The target is a bacterial DM2 domain-containing protein, or possibly one domain of it, with this sequence: MAETKKKTDGLNRPVQPSPELGAVVGTKPLTRAEVVSAMWAYIKKNSLQDPANKRDILADAKLAKVFGKDKVTMFEMNKLISPHLKPVG

The starting design is a 72-residue minibinder: QEKEEREAAILERLLGILQNIFEGIGEEVFDILEEHLGGQPELIFDIAHDFAKAEFKIIDRILDRVEEILRQ

Modelled complex:
């Protein structure tokens, strides 16, 4: 019992991915940090980084439904996925 | 109650501001990384991934603390 309750941040509580995001990160509730890690693993596995512009992600069919567009920067992805995450409860 | 609605509006506005700030910081970080690490897209990718995780953690912490203060 050495690890008692960690204070969970209000926005870092488990969230439910939308169906569109769930196709990429899984349908079970997870934290935002876990969503980010799963999404970046998907991007790396599928080689979606634009070789001509290294900060860009070329959305495949699944990611395009999440982002609403075919090409996004690595630094705008968090704000594009936020609407796809709903608090559990 | 209008107090809770006002608090939610403040937090939503702050979230939007913070996300835009982090996007801008990320773009400047990328400019520096490309100048010094250009040609290493996998290293840039890994750093951007860490940045995205840190962004959510920092924003979550800030918004939780602001919410606590607003509810006092």
């Amino acid at each position: 019992m050495a690890e008692t309750k960690k204070k969970t941040d209000g926005l870092n509580r488990p969230v439910q991915p939308s169906p569109e995001l769930g196709a990429v990160v899984g349908t079970k509730p997870l934290t935002r940090a876990e969503v980010v890690s799963a999404m970046w693993a998907y991007i790396k596995k599928n080689s979606l980084q634009d070789p001509a512009n290294k900060r860009d992600i070329l959305a495949d069919a699944k990611l395009a439904k999440v982002f609403g567009k075919d090409k996004v920067t690595m630094f705008e992805m968090n704000k594009l996925i936020s609407p796809h995450l709903k608090p559990v409860g | 109650q209008e107090k809770e609605e006002r608090e939610a509006a403040i937090l939503e506005r702050l979230l939007g501001i913070l996300q835009n700030i982090f996007e801008g910081i990320g773009e400047e970080v990328f400019d520096i990384l490309e100048e010094h690490l250009g040609g290493q897209p996998e290293l840039i990718f890994d750093i951007a991934h860490d940045f995205a995780k840190a962004e959510f953690k920092i924003i979550d912490r800030i918004l939780d603390r602001v919410e606590e203060i607003l509810r006092q």

Every structure here is a computed model of binder and target together, and every outcome is a prediction rather than a measurement.

What happens when the first round swaps the binder's histidine 49 to phenylalanine? His49 sits on the second helix and rests against the target's Trp40. The swap is predicted to be neutral, so the starting design remains the parent sequence, the one on which new swaps are made. Phe49 keeps the Trp40 contact and also reaches the target's Val36 and Ser37. Elsewhere, a backbone hydrogen bond from binder Pro41 to target Gln49 disappears, so gains and losses may cancel.

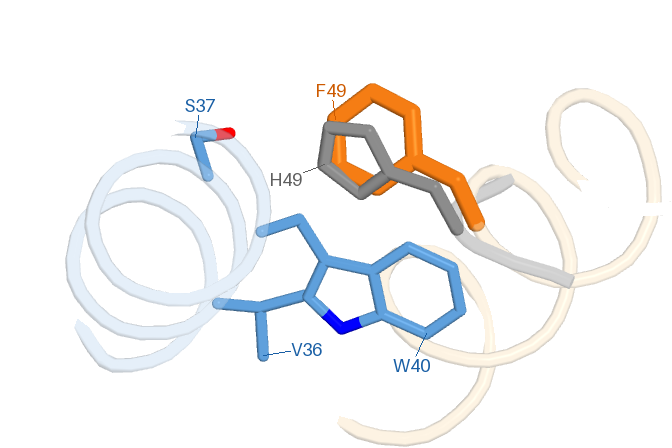
Histidine 49 to phenylalanine, with the old side chain in gray, the new one in orange, and the target's Val36, Ser37 and Trp40 in blue. Here and below, any dashes link polar atoms that lie close in one sampled model; only those that persist from model to model count as bonds in the text.

How does the binder respond to swapping phenylalanine 45 to asparagine and aspartate 46 to tryptophan? Both lie on the second helix, where Phe45 nestles among the target's Trp40, Ile43, Lys44, Gln49 and Met74, while Asp46 has no consistent partner. The pair ranks far worse and is dropped. The variant cannot be placed reliably on the target. A small polar asparagine would probably leave that largely hydrophobic patch poorly covered, though the bulky tryptophan could also be responsible.

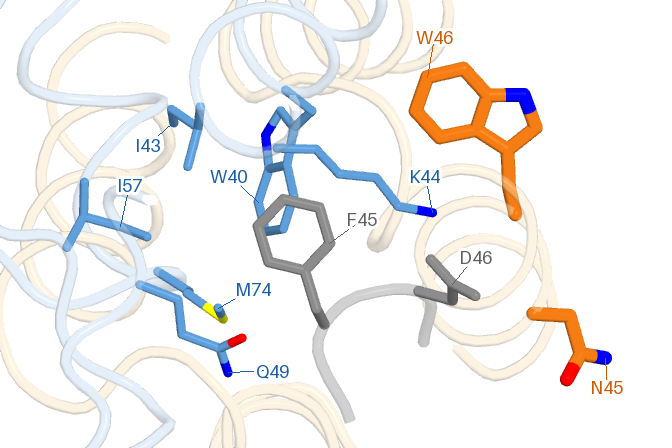
Phenylalanine 45 to asparagine and aspartate 46 to tryptophan, overlaid on the parent's pose, with target Trp40, Ile43, Lys44, Gln49, Ile57 and Met74.

What about glutamate 34 to arginine together with alanine 48 to leucine? Glu34, on the binder's first helix, only grazes target Lys54, whereas Ala48, on the second, faces target Trp40, Met74 and Phe75. Predicted binding is much weaker, and the parent sequence stays. No dependable bound arrangement emerges. The branched leucine may fit badly among those residues, or the arginine may be repelled by Lys54, but this round cannot separate the two.

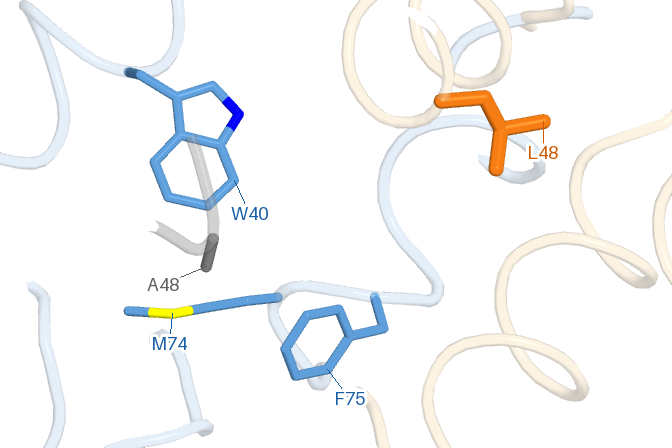
Alanine 48 to leucine, superimposed on the parent's pose beside the target's Trp40, Met74 and Phe75.

What does swapping alanine 48 to methionine do? The binder's alanine offers only a methyl group to the target's Trp40, Met74 and Phe75. This variant is predicted to bind far better and becomes the parent sequence. Met48 meets the same residues, but the binder shifts, so that its Phe30 now touches Met74 and its Phe45 no longer does. Methionine is long, unbranched and flexible, and its sulfur sits well against aromatic rings, so it probably fills space that alanine leaves open, in a way leucine may be unable to.

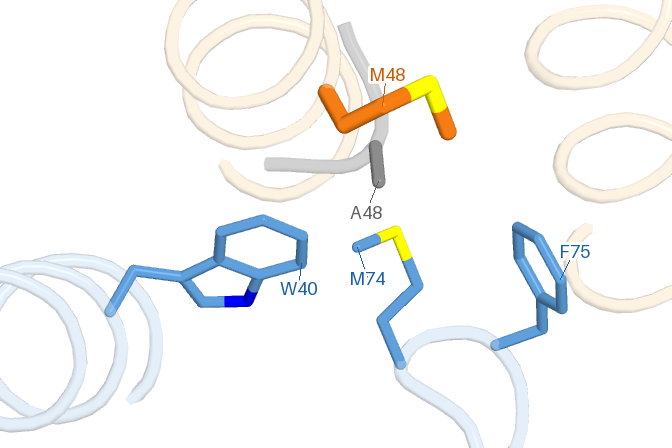
Alanine 48 to methionine, with the target's Trp40, Met74 and Phe75.

How does the design fare with phenylalanine 56 to alanine? Farther along the binder's second helix, the Phe56 ring lies against target Arg32, Ala33, Val36 and Asn78. The swap is predicted to improve binding and is carried forward. Ala56 touches only Arg32 and Ala33, but target Asn78 now receives a backbone hydrogen bond from binder Ala52 and packing from binder Glu55. Although the binder's His49 loses its hydrogen bonding to target Ser37, removing the ring may let the helix settle more comfortably near Asn78.

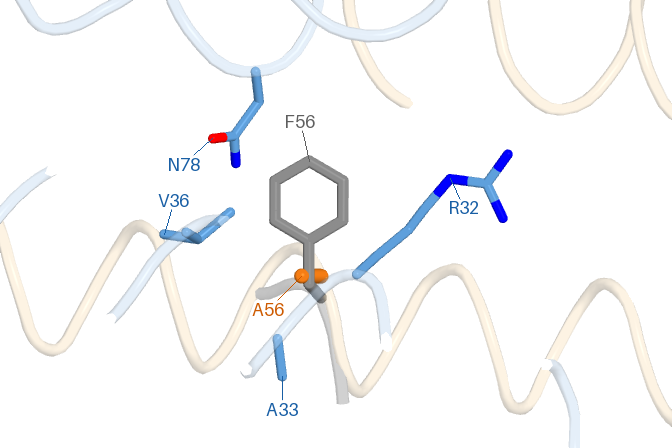
Phenylalanine 56 to alanine, with the target's Arg32, Ala33, Val36 and Asn78.

What comes of pairing alanine 52 to leucine with arginine 61 to tryptophan? On the binder's second helix, Ala52 touches target Trp40 and makes that backbone bond to Asn78, while Arg61 has no lasting contact. The variant ranks worse and is set aside. Leu52 touches target Trp40 and Phe75 but loses the bond to Asn78, and Trp61 merely brushes target Gly10. Extra bulk at position 52 may push the backbone away, though the tryptophan's share is unknown.

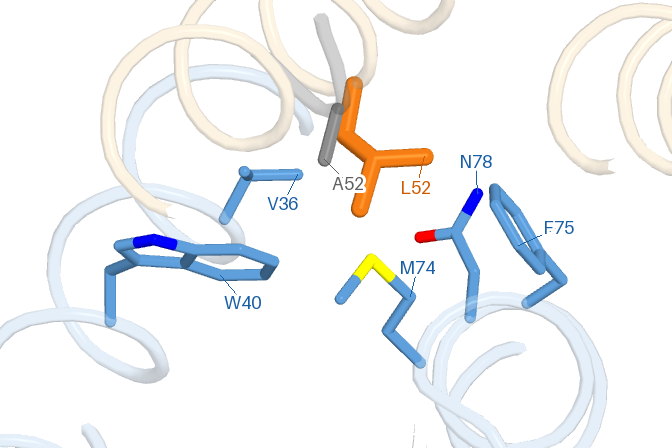
Alanine 52 to leucine among the target's Val36, Trp40, Met74, Phe75 and Asn78.

What is the effect of swapping phenylalanine 30 to tyrosine? This ring on the binder's first helix contacts target Lys54, Arg55, Met74 and Phe75. Predicted binding is about the same, and the parent sequence is unchanged. Tyr30 keeps these contacts apart from Lys54, which suggests that the ring does the work and the added hydroxyl is simply tolerated.

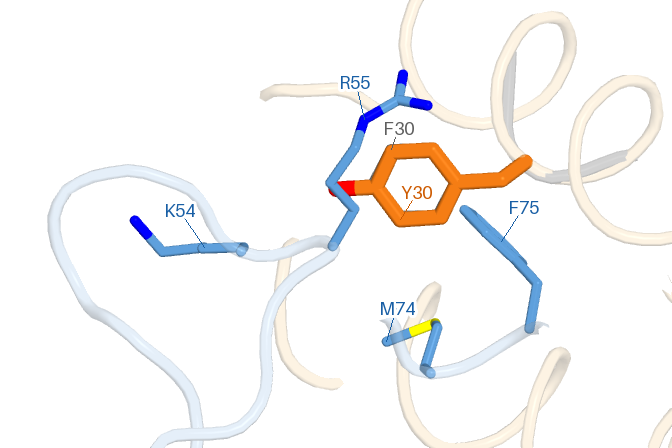
Phenylalanine 30 to tyrosine, with the target's Lys54, Arg55, Met74 and Phe75.

Where does aspartate 46 to asparagine leave the design? In the current parent sequence, the binder's Asp46 forms a salt bridge with target Lys44. The variant ranks about level and is not kept. Asn46, similar in size but uncharged, makes only glancing contact with the lysine. The bridge seems to contribute little, as is common for charge pairs that compete with water.

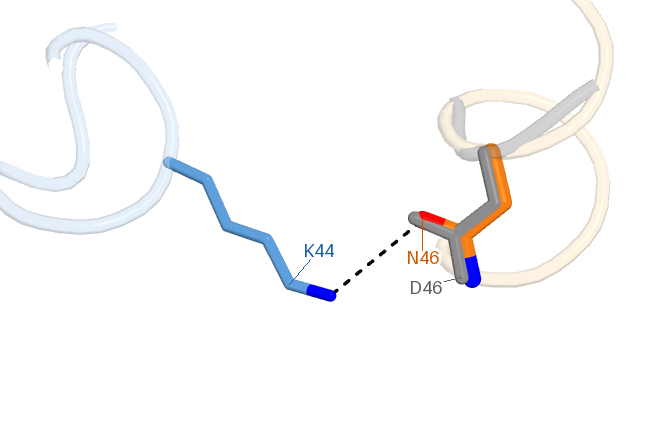
Aspartate 46 to asparagine, next to the target's Lys44.

What if a round swaps glycine 26 to isoleucine and glutamate 55 to threonine? Gly26, on the binder's first helix, hardly reaches target Phe75, while Glu55, on the second, lies against target Asn78 and hydrogen bonds to it. Together the swaps are predicted to be deleterious, so neither is retained. Ile26 does pack against Phe75, but Thr55 scarcely meets Asn78, and binder Gln19 loses its hydrogen bonds to target Asn78 and Ser82. The lost polar contacts may outweigh the new packing, and either swap could contribute.

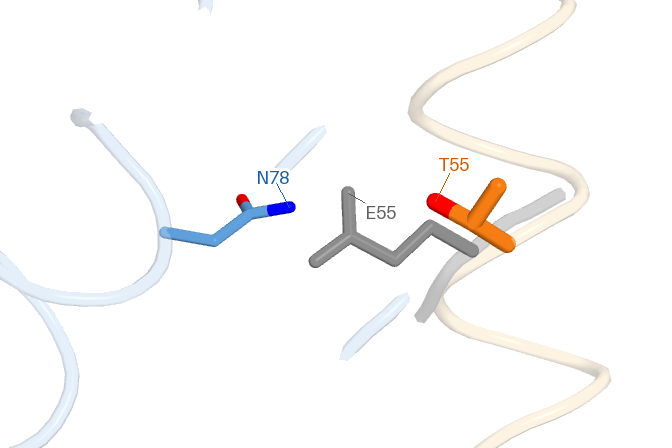
Glutamate 55 to threonine, beside the target's Asn78.

How does a charge reversal, arginine 61 to glutamate, play out? The binder's Arg61 sits late in the second helix, with no regular partner on the target. The swap is predicted to be neutral, and the parent sequence stands. Glu61 finds no partner either, so the charge here probably matters little to the interface.

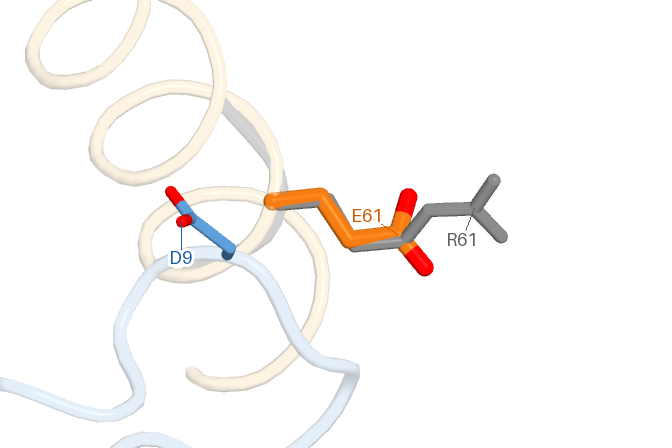
Arginine 61 to glutamate, with the target's Asp9.

What follows from swapping lysine 53 to glycine? Lys53 extends from the binder's second helix to lean on target Ser37. The ranking is essentially unchanged, and lysine stays. Gly53 makes only faint contact with target Ala33 and Val36. Since glycine removes the side chain and also tends to destabilize helices, the lysine's contact appears dispensable.

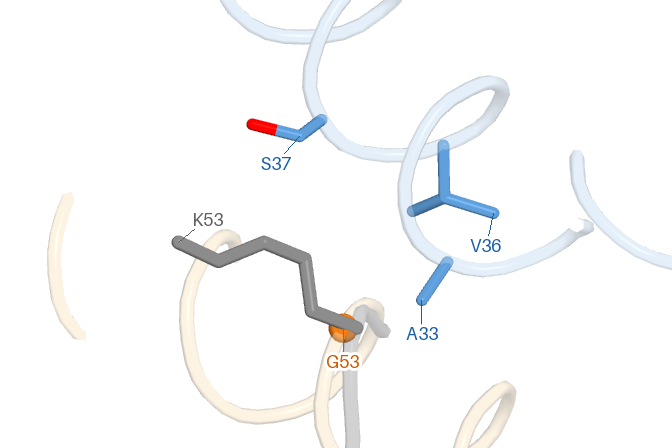
Lysine 53 to glycine, with the target's Ala33, Val36 and Ser37.

How do glutamate 23 to leucine and glutamate 55 to tyrosine perform together? Glu23, on the binder's first helix, touches target Phe75 and the like-charged Glu76 and forms a salt bridge with target Lys79, while Glu55 hydrogen bonds to target Asn78. The combination is predicted to impair binding and is discarded. Leu23 keeps the packing but gives up the bridge, Tyr55 finds no stable contact, and binder Ala52 loses its backbone bond to Asn78. Losing polar links to Lys79, Asn78 or both probably costs more than easing the repulsion from Glu76 gains.

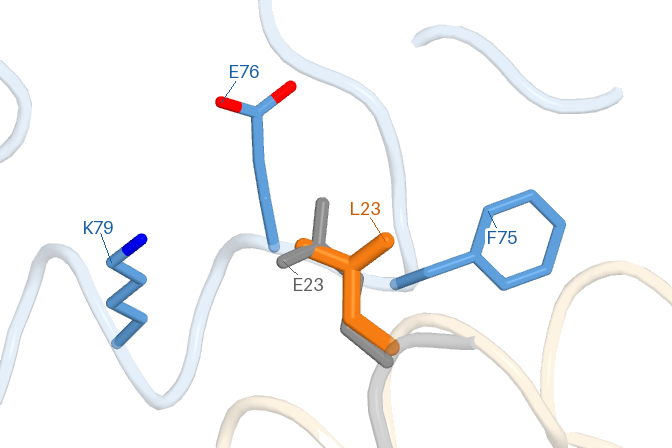
Glutamate 23 to leucine, with the target's Phe75, Glu76 and Lys79.

What happens with aspartate 46 to tryptophan plus aspartate 64 to histidine? These residues of the binder's second helix form salt bridges with target Lys44 and Arg13, respectively. The variant is predicted to bind far worse, leaving the parent sequence in place. Its position on the target is too uncertain to read contacts from. Because asparagine is tolerated at 46, losing that charge alone is an unlikely cause. Tryptophan there has now appeared in two heavy losses, which casts suspicion on its bulk, but both involve another swap.

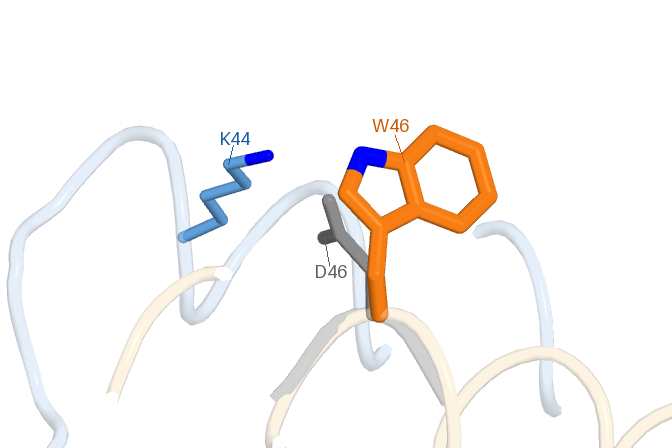
Aspartate 46 to tryptophan, overlaid on the parent's pose near the target's Lys44.

What does the target make of histidine 49 to lysine? The binder's His49 currently rests on target Ser37 and Trp40. Predicted binding is neither clearly stronger nor weaker, so histidine remains. Lys49 still lies against Trp40, as histidine and phenylalanine do, suggesting that quite different side chains can cover this part of the ring.

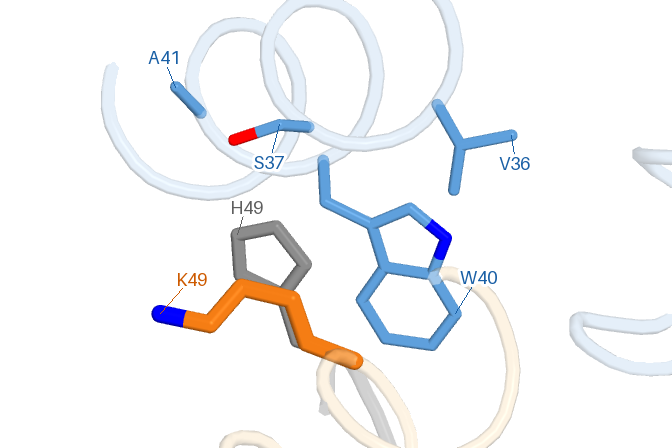
Histidine 49 to lysine, with the target's Val36, Ser37, Trp40 and Ala41.

What results from combining leucine 15 to arginine with phenylalanine 30 to tyrosine? On the binder's first helix, Leu15 just skims target Arg32 and Ser82, and Phe30 contacts target Lys54, Arg55, Met74 and Phe75. The pair ranks better and becomes the parent sequence. Arg15 packs against Arg32, while Tyr30 again keeps all but the Lys54 contact. The tyrosine alone is neutral in the same parent, so the gain likely depends on the arginine, by itself or in combination. The contacts do not fully explain it, since the new packing also brings positive charges close together.

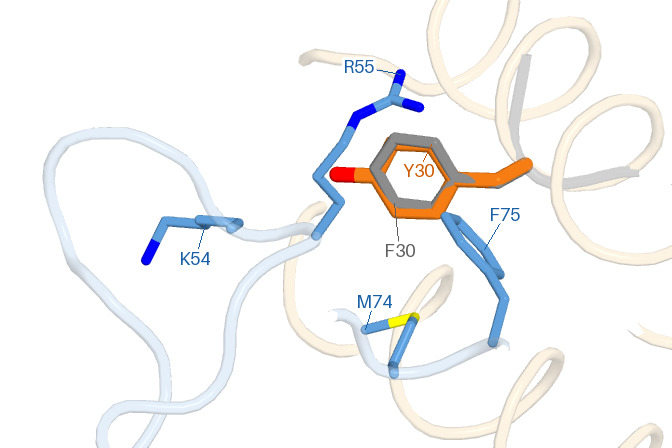
Phenylalanine 30 to tyrosine, shown against the target's Lys54, Arg55, Met74 and Phe75.

How does lysine 53 to valine compare? The binder's Lys53 still leans on target Ser37. The swap is predicted to be neutral and is not adopted. Val53 touches the same serine, and together with the glycine result this suggests an undemanding position.

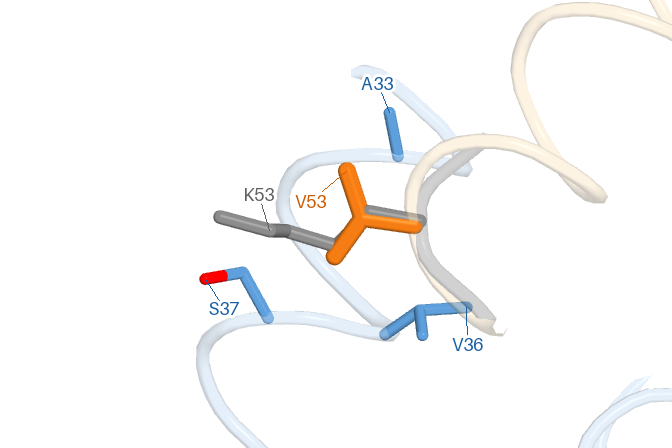
Lysine 53 to valine, with the target's Ala33, Val36 and Ser37.

The best design overall carries leucine 15 to arginine, phenylalanine 30 to tyrosine, alanine 48 to methionine and phenylalanine 56 to alanine. It ranks far better than the start, and its interface is modeled with confidence.

Its sequence is: QEKEEREAAILERLRGILQNIFEGIGEEVYDILEEHLGGQPELIFDIMHDFAKAEAKIIDRILDRVEEILRQ

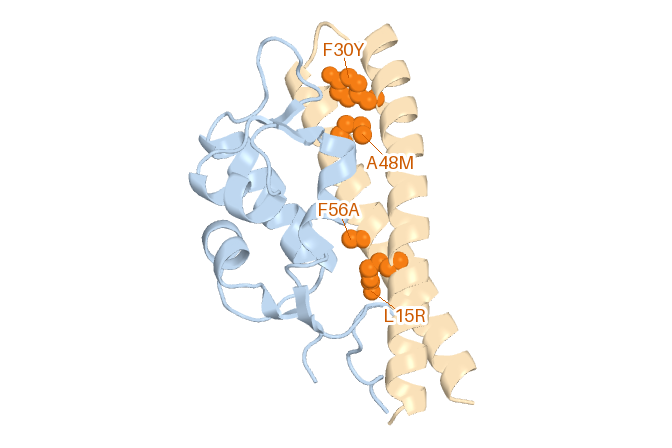
The whole final complex, with the target in pale blue, the binder in pale orange, and side chains that differ from the start as orange spheres.

Against this target, the predictions favor a pair of helices that cover its Trp40, Met74 and Phe75 with well-fitted hydrophobic side chains. On the binder, that means a flexible methionine at 48, the clearest single gain, flanked by phenylalanine at 45 and either phenylalanine or tyrosine at 30. Small residues are favored farther along, with alanine preferred to phenylalanine at 56 and, less certainly, to leucine at 52.

Around that core, the favored designs keep polar links from binder Glu55 and the Ala52 backbone to target Asn78, from binder Glu23 to target Lys79, and from binder Gln19 to target Ser82. Arginine at binder position 15 is favored, at least alongside Tyr30, while positions 49, 53 and 61 tolerate the single swaps tried. The warnings all come from paired swaps and are therefore tentative: avoid a small polar residue at 45, tryptophan at 46, leucine at 48 combined with arginine at 34, and changes that loosen the binder's hold on the target's Asn78 and Lys79.